Side-chain replacements in an antibody Fv modelled against the protease Prp

The target was the ribosomal processing cysteine protease Prp from Lachnospiraceae: MMTKIKITNVPGYCHIRIEGHAGYGFANLLPEGNDIVCAAISVLGQTAAQCIMDMSEAGKVGIKEMTIKDALIDIKAIPKQIHKSELDIMVKTIKTGYELLAKAHPAYISLGWET

The starting Fv, numbered sequentially along its heavy (HC) and light (LC) chains, was: VH: QVQLVQSGAEVKKPGSSVKVSCKASGYTISLYLMHWVRQAPGQGLEWIGYILSKKGFKEYNQKFKDKATITADESTNTAYMELSSLRSEDTAVYYCARLKDEEDYWGQGTLVTVSS VL: DIQMTQSPSTLSASVGDRVTITCSASSSVYLLHWYQQKPGKAPKLLIYTNSNLQSGVPARFSGSGSGTEFTLTISSLQPDDFATYYCHQDGSDTDTFGQGTKVEVK

The predicted pose of the binder on its target:
Amino acid sequence: MMTKIKITNVPGYCHIRIEGHAGYGFANLLPEGNDIVCAAISVLGQTAAQCIMDMSEAGKVGIKEMTIKDALIDIKAIPKQIHKSELDIMVKTIKTGYELLAKAHPAYISLGWET
Amino acid sequence: QVQLVQSGAEVKKPGSSVKVSCKASGYTISLYLMHWVRQAPGQGLEWIGYILSKKGFKEYNQKFKDKATITADESTNTAYMELSSLRSEDTAVYYCARLKDEEDYWGQGTLVTVSS
Amino acid sequence: DIQMTQSPSTLSASVGDRVTITCSASSSVYLLHWYQQKPGKAPKLLIYTNSNLQSGVPARFSGSGSGTEFTLTISSLQPDDFATYYCHQDGSDTDTFGQGTKVEVK
């Protein structure tokens, strides 16, 4: 089973989609190595969601879609122009985290970036 | 099957308030944004705001920030919008909606008429 | 806030006509949607995210454009297509609808 992480981050639009393993409960049914990968995927995905919610509360982005449930994190946000660089740094951080995971566990993670 | 069923039409006097309900079936409202949109007679659509109740987030169009209060009750799967200090310009059909790119659901609308 | 301007405001057409409605934005828009509304009814989504046809919408409807200029096209107008059409953009602060284009019988 492979988790798909797709991130689009262009001027005026950010879409983060993590599909397959978004909940720790699923990890309890998998081999011990898969539990570690699912936990890491979930923490990074929920960190991205929380950062975007915090930015929205501060008036820096508009949230257009936010779904956080078992096996799916789906976020669409539009940054204010003057705050775009802050969102870009957060997205780069999340991408780096997923790249490290994919390098360590290539059988479990599929990455797709659009910029 | 997703349905959004709104409360019935209301006739109100200027200065009063109204609370419009939107009961959802076929999905859990707390997991998605619930939007409110209005349409004055013969006019276009105006976005009022949304709630993401599971995370306690709301966002309002600045025009409506002091006019509208959006809430939700997860136990009844129902969203609410309260309008305060009603004026004749608030006469409109008010819609609740789940606006998702590939899945878009609207309530039937609630006419609120404000007259002296 | 991004201002959305639709053109034309009203359009008279006959069954079988090709109908083109434009939506212009005051600055670049990434997410643009098209809605159809008939009197006394809630809006109905036709096109989402610039050019994607909603499930159950006839293939005669199409959306195109990017940046600041977007177009809804009805390739051969049918009796069911006489309605008001709205563009809708998602923004960082406020979602914005165009003022509407009424397509009526010629």

All structures, and all gains, losses and neutral effects described here, were computed rather than measured.

The first candidate combined HC Lys54 to Phe with LC Leu31 to Ile. In comparison to the starting design, the current lead, it showed a predicted loss of affinity. HC Lys54 had only grazed Prp Ile68, whereas LC Leu31 had rested against Prp Tyr13 and Ile78. The candidate could not be placed reliably on the target, and neither replacement could be singled out.

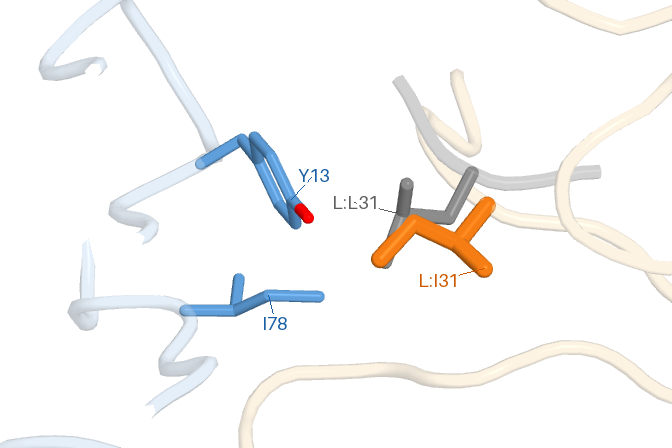
LC Leu31 to Ile near Prp Tyr13 and Ile78, with the old side chain gray, the new one orange and target residues blue. Only one of the repeated predictions is pictured each time, with dashes for its possible hydrogen bonds; the text goes by what most predictions agree on, which may be fewer bonds.

For HC Leu33 to Lys together with HC Phe57 to Glu, predicted binding was far lower. The leucine had lain against Prp Lys64, and the phenylalanine against Prp Met53 and Glu57. No dependable pose emerged, but each replacement plausibly traded a nonpolar contact for repulsion between like charges.

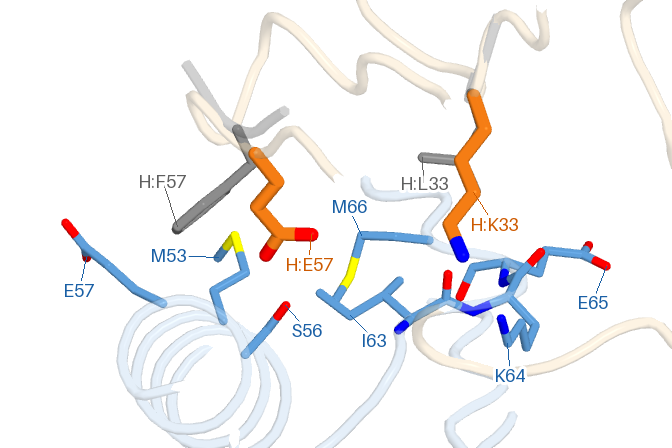
HC Leu33 to Lys and HC Phe57 to Glu, overlaid on the lead's pose, near Prp Met53, Glu57 and Lys64.

The HC Lys55 to Phe mutant was expected to bind much less avidly than the current lead. This CDR-H2 lysine had contacted Prp Met53. Although aromatic rings often pair well with methionine, the modelled complex became uncertain, suggesting that the site needed a flexible side chain with a polar tip.

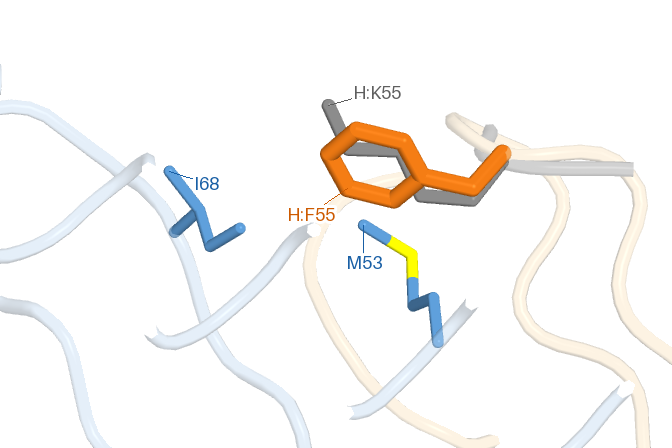
HC Lys55 to Phe, with Prp Met53 and Ile68.

Carrying HC Lys100 to Glu, the binder formed a far weaker predicted interaction. The lysine, in CDR-H3, had lain along Prp Glu65 and made a salt bridge with it. The new pose was unresolved, but reversing the charge presumably turned that attraction into repulsion.

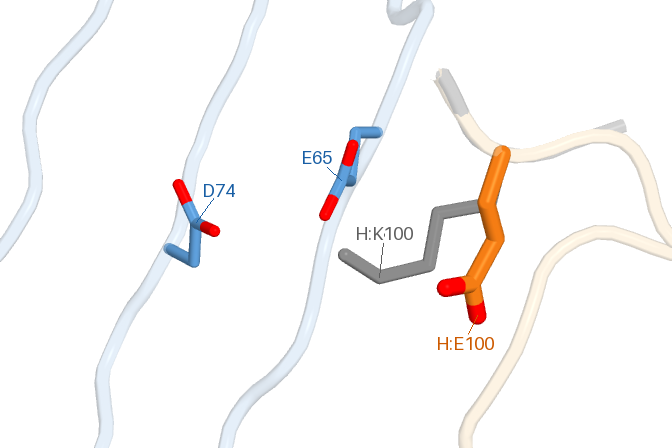
HC Lys100 to Glu, overlaid on the lead's pose, beside Prp Glu65 and Asp74.

Once LC Gly91 to Asp was in the sequence, computed affinity fell sharply. The glycine, in CDR-L3, had hydrogen-bonded to Prp Lys64 through its backbone. An acid might seem a natural partner for that lysine, yet no convincing complex formed, perhaps because a side chain crowded the site or altered the loop.

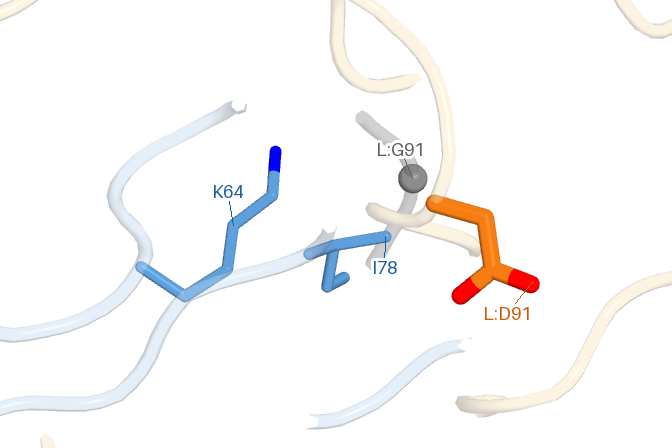
LC Gly91 to Asp, with Prp Lys64 and Ile78.

Judged against the current lead, a candidate with LC Tyr30 to Asp and LC Gly91 to Phe had a looser predicted hold. The tyrosine had covered Prp Val10 and Tyr13, a surface probably ill suited to a small acid, while the phenylalanine may have disturbed the backbone bond to Prp Lys64. With no reliable pose, their contributions could not be separated.

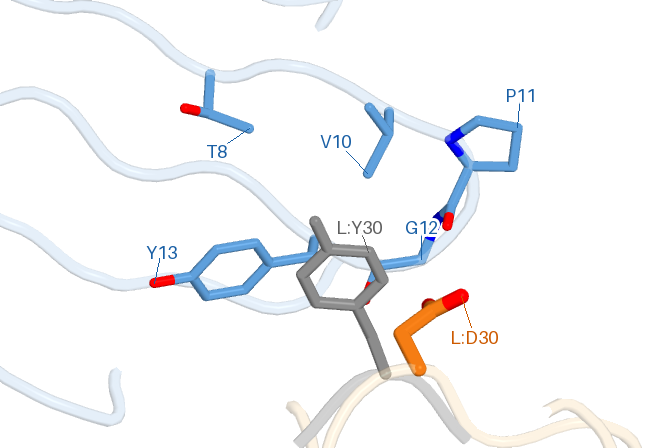
LC Tyr30 to Asp, overlaid on the lead's pose, near Prp Val10 and Tyr13.

The binder carrying HC Asp101 to Leu showed a large predicted loss of affinity. The aspartate had formed a salt bridge with Prp Lys76 while lying close to the like charge of Prp Glu65. Leucine could make neither interaction and gave no settled pose, so the attraction had probably outweighed the repulsion.

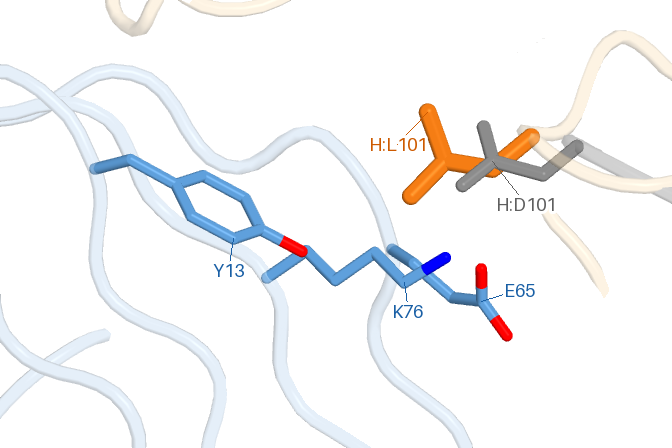
HC Asp101 to Leu, overlaid on the lead's pose, with Prp Glu65 and Lys76.

For HC Leu33 to Asn, modelled binding was much lower. The leucine's contact with Prp Lys64 had likely relied on the hydrocarbon stem of that lysine, which a short amide would cover poorly. The pose was again uncertain, but this single replacement suggested that polarity was costly here even without an added charge.

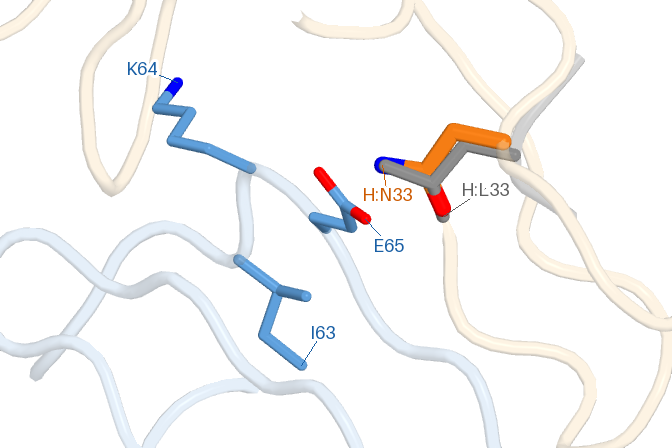
HC Leu33 to Asn, overlaid on the lead's pose, beside Prp Ile63, Lys64 and Glu65.

The mutant with HC Lys54 to Arg and LC Leu31 to Val was predicted to bind about as well as the current lead, and was not retained. The arginine made no lasting contact, and the valine still touched Prp Tyr13 but no longer Ile78. That contact appeared dispensable, at least in this combination.

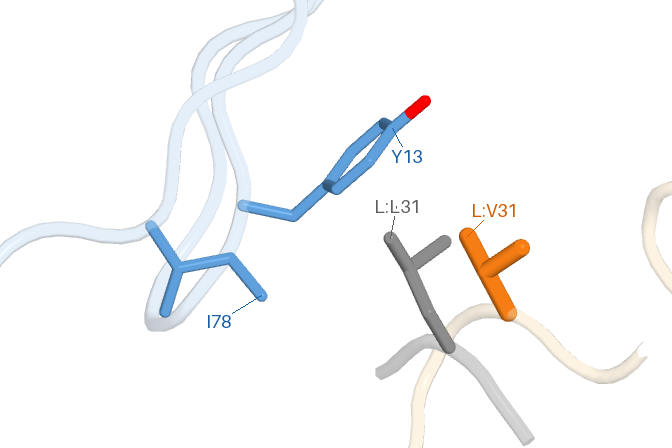
LC Leu31 to Val, with Prp Tyr13 and Ile78.

Carrying LC Gly91 to Arg, the binder formed a much weaker computed interaction and had no well-defined pose. Arginine would bring bulk and positive charge to the backbone contact with Prp Lys64. Since acidic, aromatic and basic residues had all appeared in poorer candidates, glycine's small size or backbone freedom was the likelier requirement.

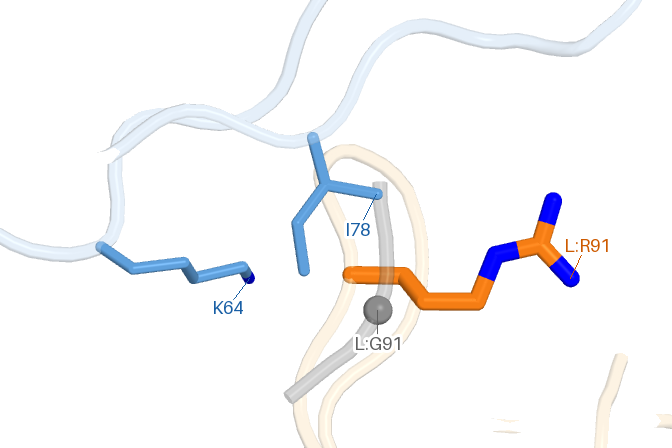
LC Gly91 to Arg, with Prp Lys64 and Ile78.

With HC Lys100 to His in the sequence, predicted affinity dropped steeply, and the binder could not be positioned with confidence. Histidine, shorter than lysine and mostly neutral, probably could not sustain the salt bridge to Prp Glu65. Removing the positive charge thus seemed damaging even without reversing it.

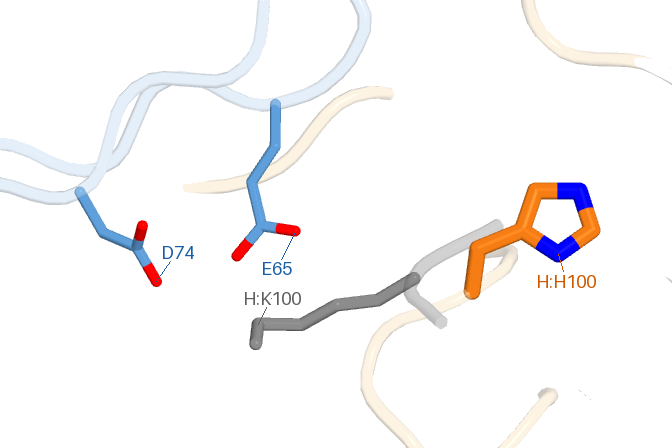
HC Lys100 to His, overlaid on the lead's pose, beside Prp Glu65 and Asp74.

Judged against the current lead, the HC Lys55 to Arg variant's predicted hold was firmer. Arginine kept the contact with Prp Met53, added one with Ile68, and hydrogen-bonded to the helical residues Gln46 and Gln50. Its guanidinium group apparently offered reach and hydrogen-bond donors that lysine could not match and phenylalanine lacked. HC Leu31 also came to touch Prp Lys69, and HC Phe57 reached Prp Ile63. This candidate became the current lead.

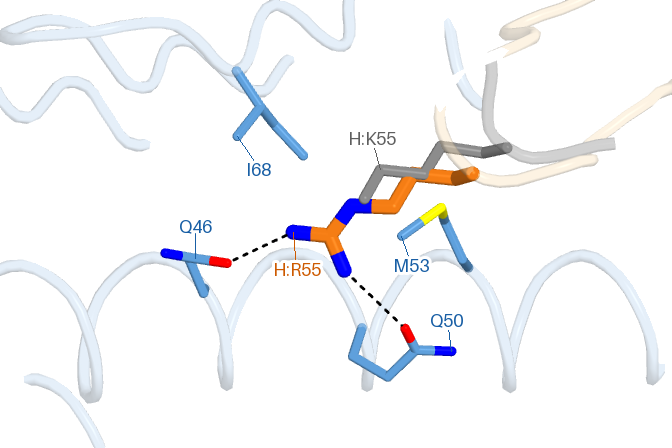
HC Lys55 to Arg, among Prp Gln46, Gln50, Met53 and Ile68.

In comparison to that lead, the binder carrying HC Leu31 to Asp showed a large predicted gain in affinity. Like leucine, this CDR-H1 aspartate lay against Prp Lys69, but it added a backbone-to-backbone hydrogen bond with Prp Ile68. HC Lys54 now contacted Prp Ile68 and bonded to its backbone, and HC Leu33 met Prp Met66. The smaller, acidic residue may have let the loops settle closer to this strand, although it formed no salt bridge. The replacement was carried forward.

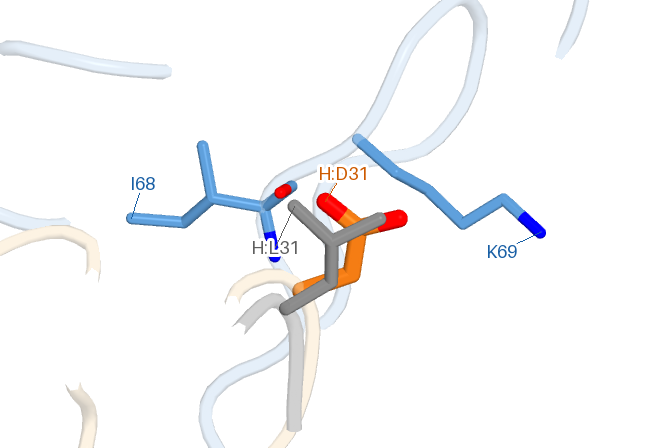
HC Leu31 to Asp, with Prp Ile68 and Lys69.

For LC Asp93 to Glu, computed binding was essentially steady, and the current lead stood. The aspartate had made a salt bridge with Prp Lys80, whereas the longer glutamate only brushed it. Exact pairing with this loop residue seemed to matter little.

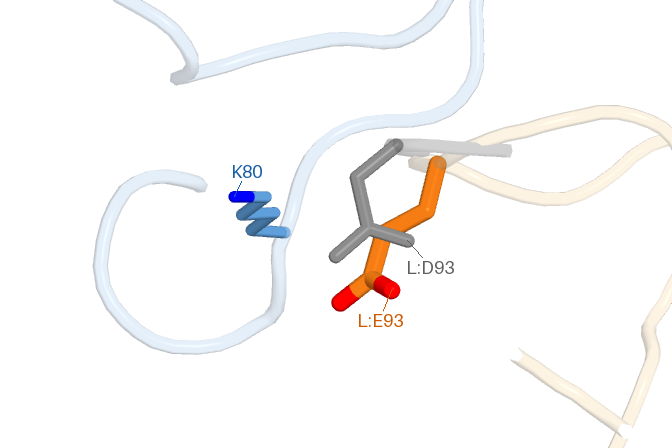
LC Asp93 to Glu, beside Prp Lys80.

The mutant with HC Leu52 to Phe and HC Asp104 to His was expected to bind more avidly than the current lead, and succeeded it. Leucine had touched only Prp Met66, whereas the larger ring spanned Met53, Met66 and Ile68, and HC Arg55 gave up its own contact with Ile68. HC Lys100 gained contact with Prp Thr67, while HC Asp101 neared the like charge of Prp Asp74. HC position 104 had no stable target contact before or after. Fuller nonpolar packing was a plausible explanation, but neither replacement was tested alone.

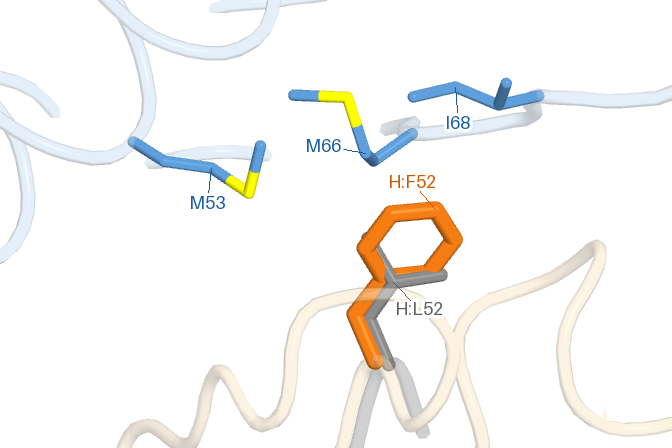
HC Leu52 to Phe, against Prp Met53, Met66 and Ile68.

This candidate was the best overall, with a confidently modelled interface and far stronger predicted binding than the starting design. It carried HC Leu31 to Asp, HC Leu52 to Phe, HC Lys55 to Arg and HC Asp104 to His: VH: QVQLVQSGAEVKKPGSSVKVSCKASGYTISDYLMHWVRQAPGQGLEWIGYIFSKRGFKEYNQKFKDKATITADESTNTAYMELSSLRSEDTAVYYCARLKDEEHYWGQGTLVTVSS VL: DIQMTQSPSTLSASVGDRVTITCSASSSVYLLHWYQQKPGKAPKLLIYTNSNLQSGVPARFSGSGSGTEFTLTISSLQPDDFATYYCHQDGSDTDTFGQGTKVEVK

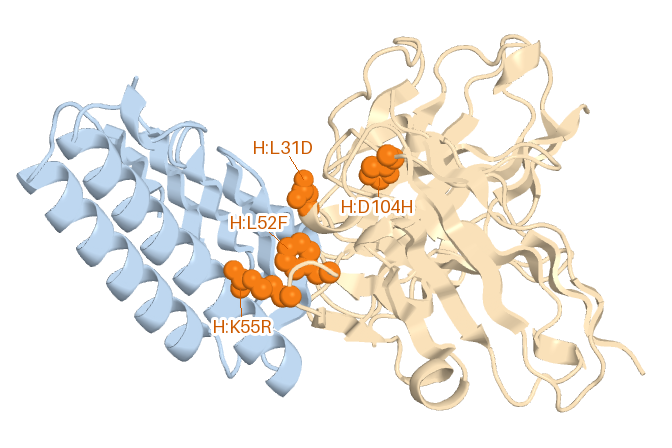
The final complex, with Prp pale blue, the binder pale orange and side chains differing from the start as orange spheres.

Overall, the predictions favored a binder that followed the Prp strand from Gly62 to Lys69 and reached the neighboring helix. On the heavy chain, they favored Asp31 beside Prp Ile68 and Lys69, Arg55 bonding to Prp Gln46 and Gln50, and nonpolar Leu33, Phe52 and Phe57 around Prp Met53, Ile63, Met66 and Ile68, though both phenylalanines were tested only in paired replacements. Complementary charges were preferred in CDR-H3, with HC Lys100 facing Prp Glu65 and Asp74, and HC Asp101 facing Prp Lys76. On the light chain, they favored keeping Gly91 at Prp Lys64 and, less certainly, Tyr30 over Prp Val10 and Tyr13. They argued against polar residues at HC 33, an aromatic ring at HC 55, loss of either charge at HC 100 or 101, and added bulk at LC 91.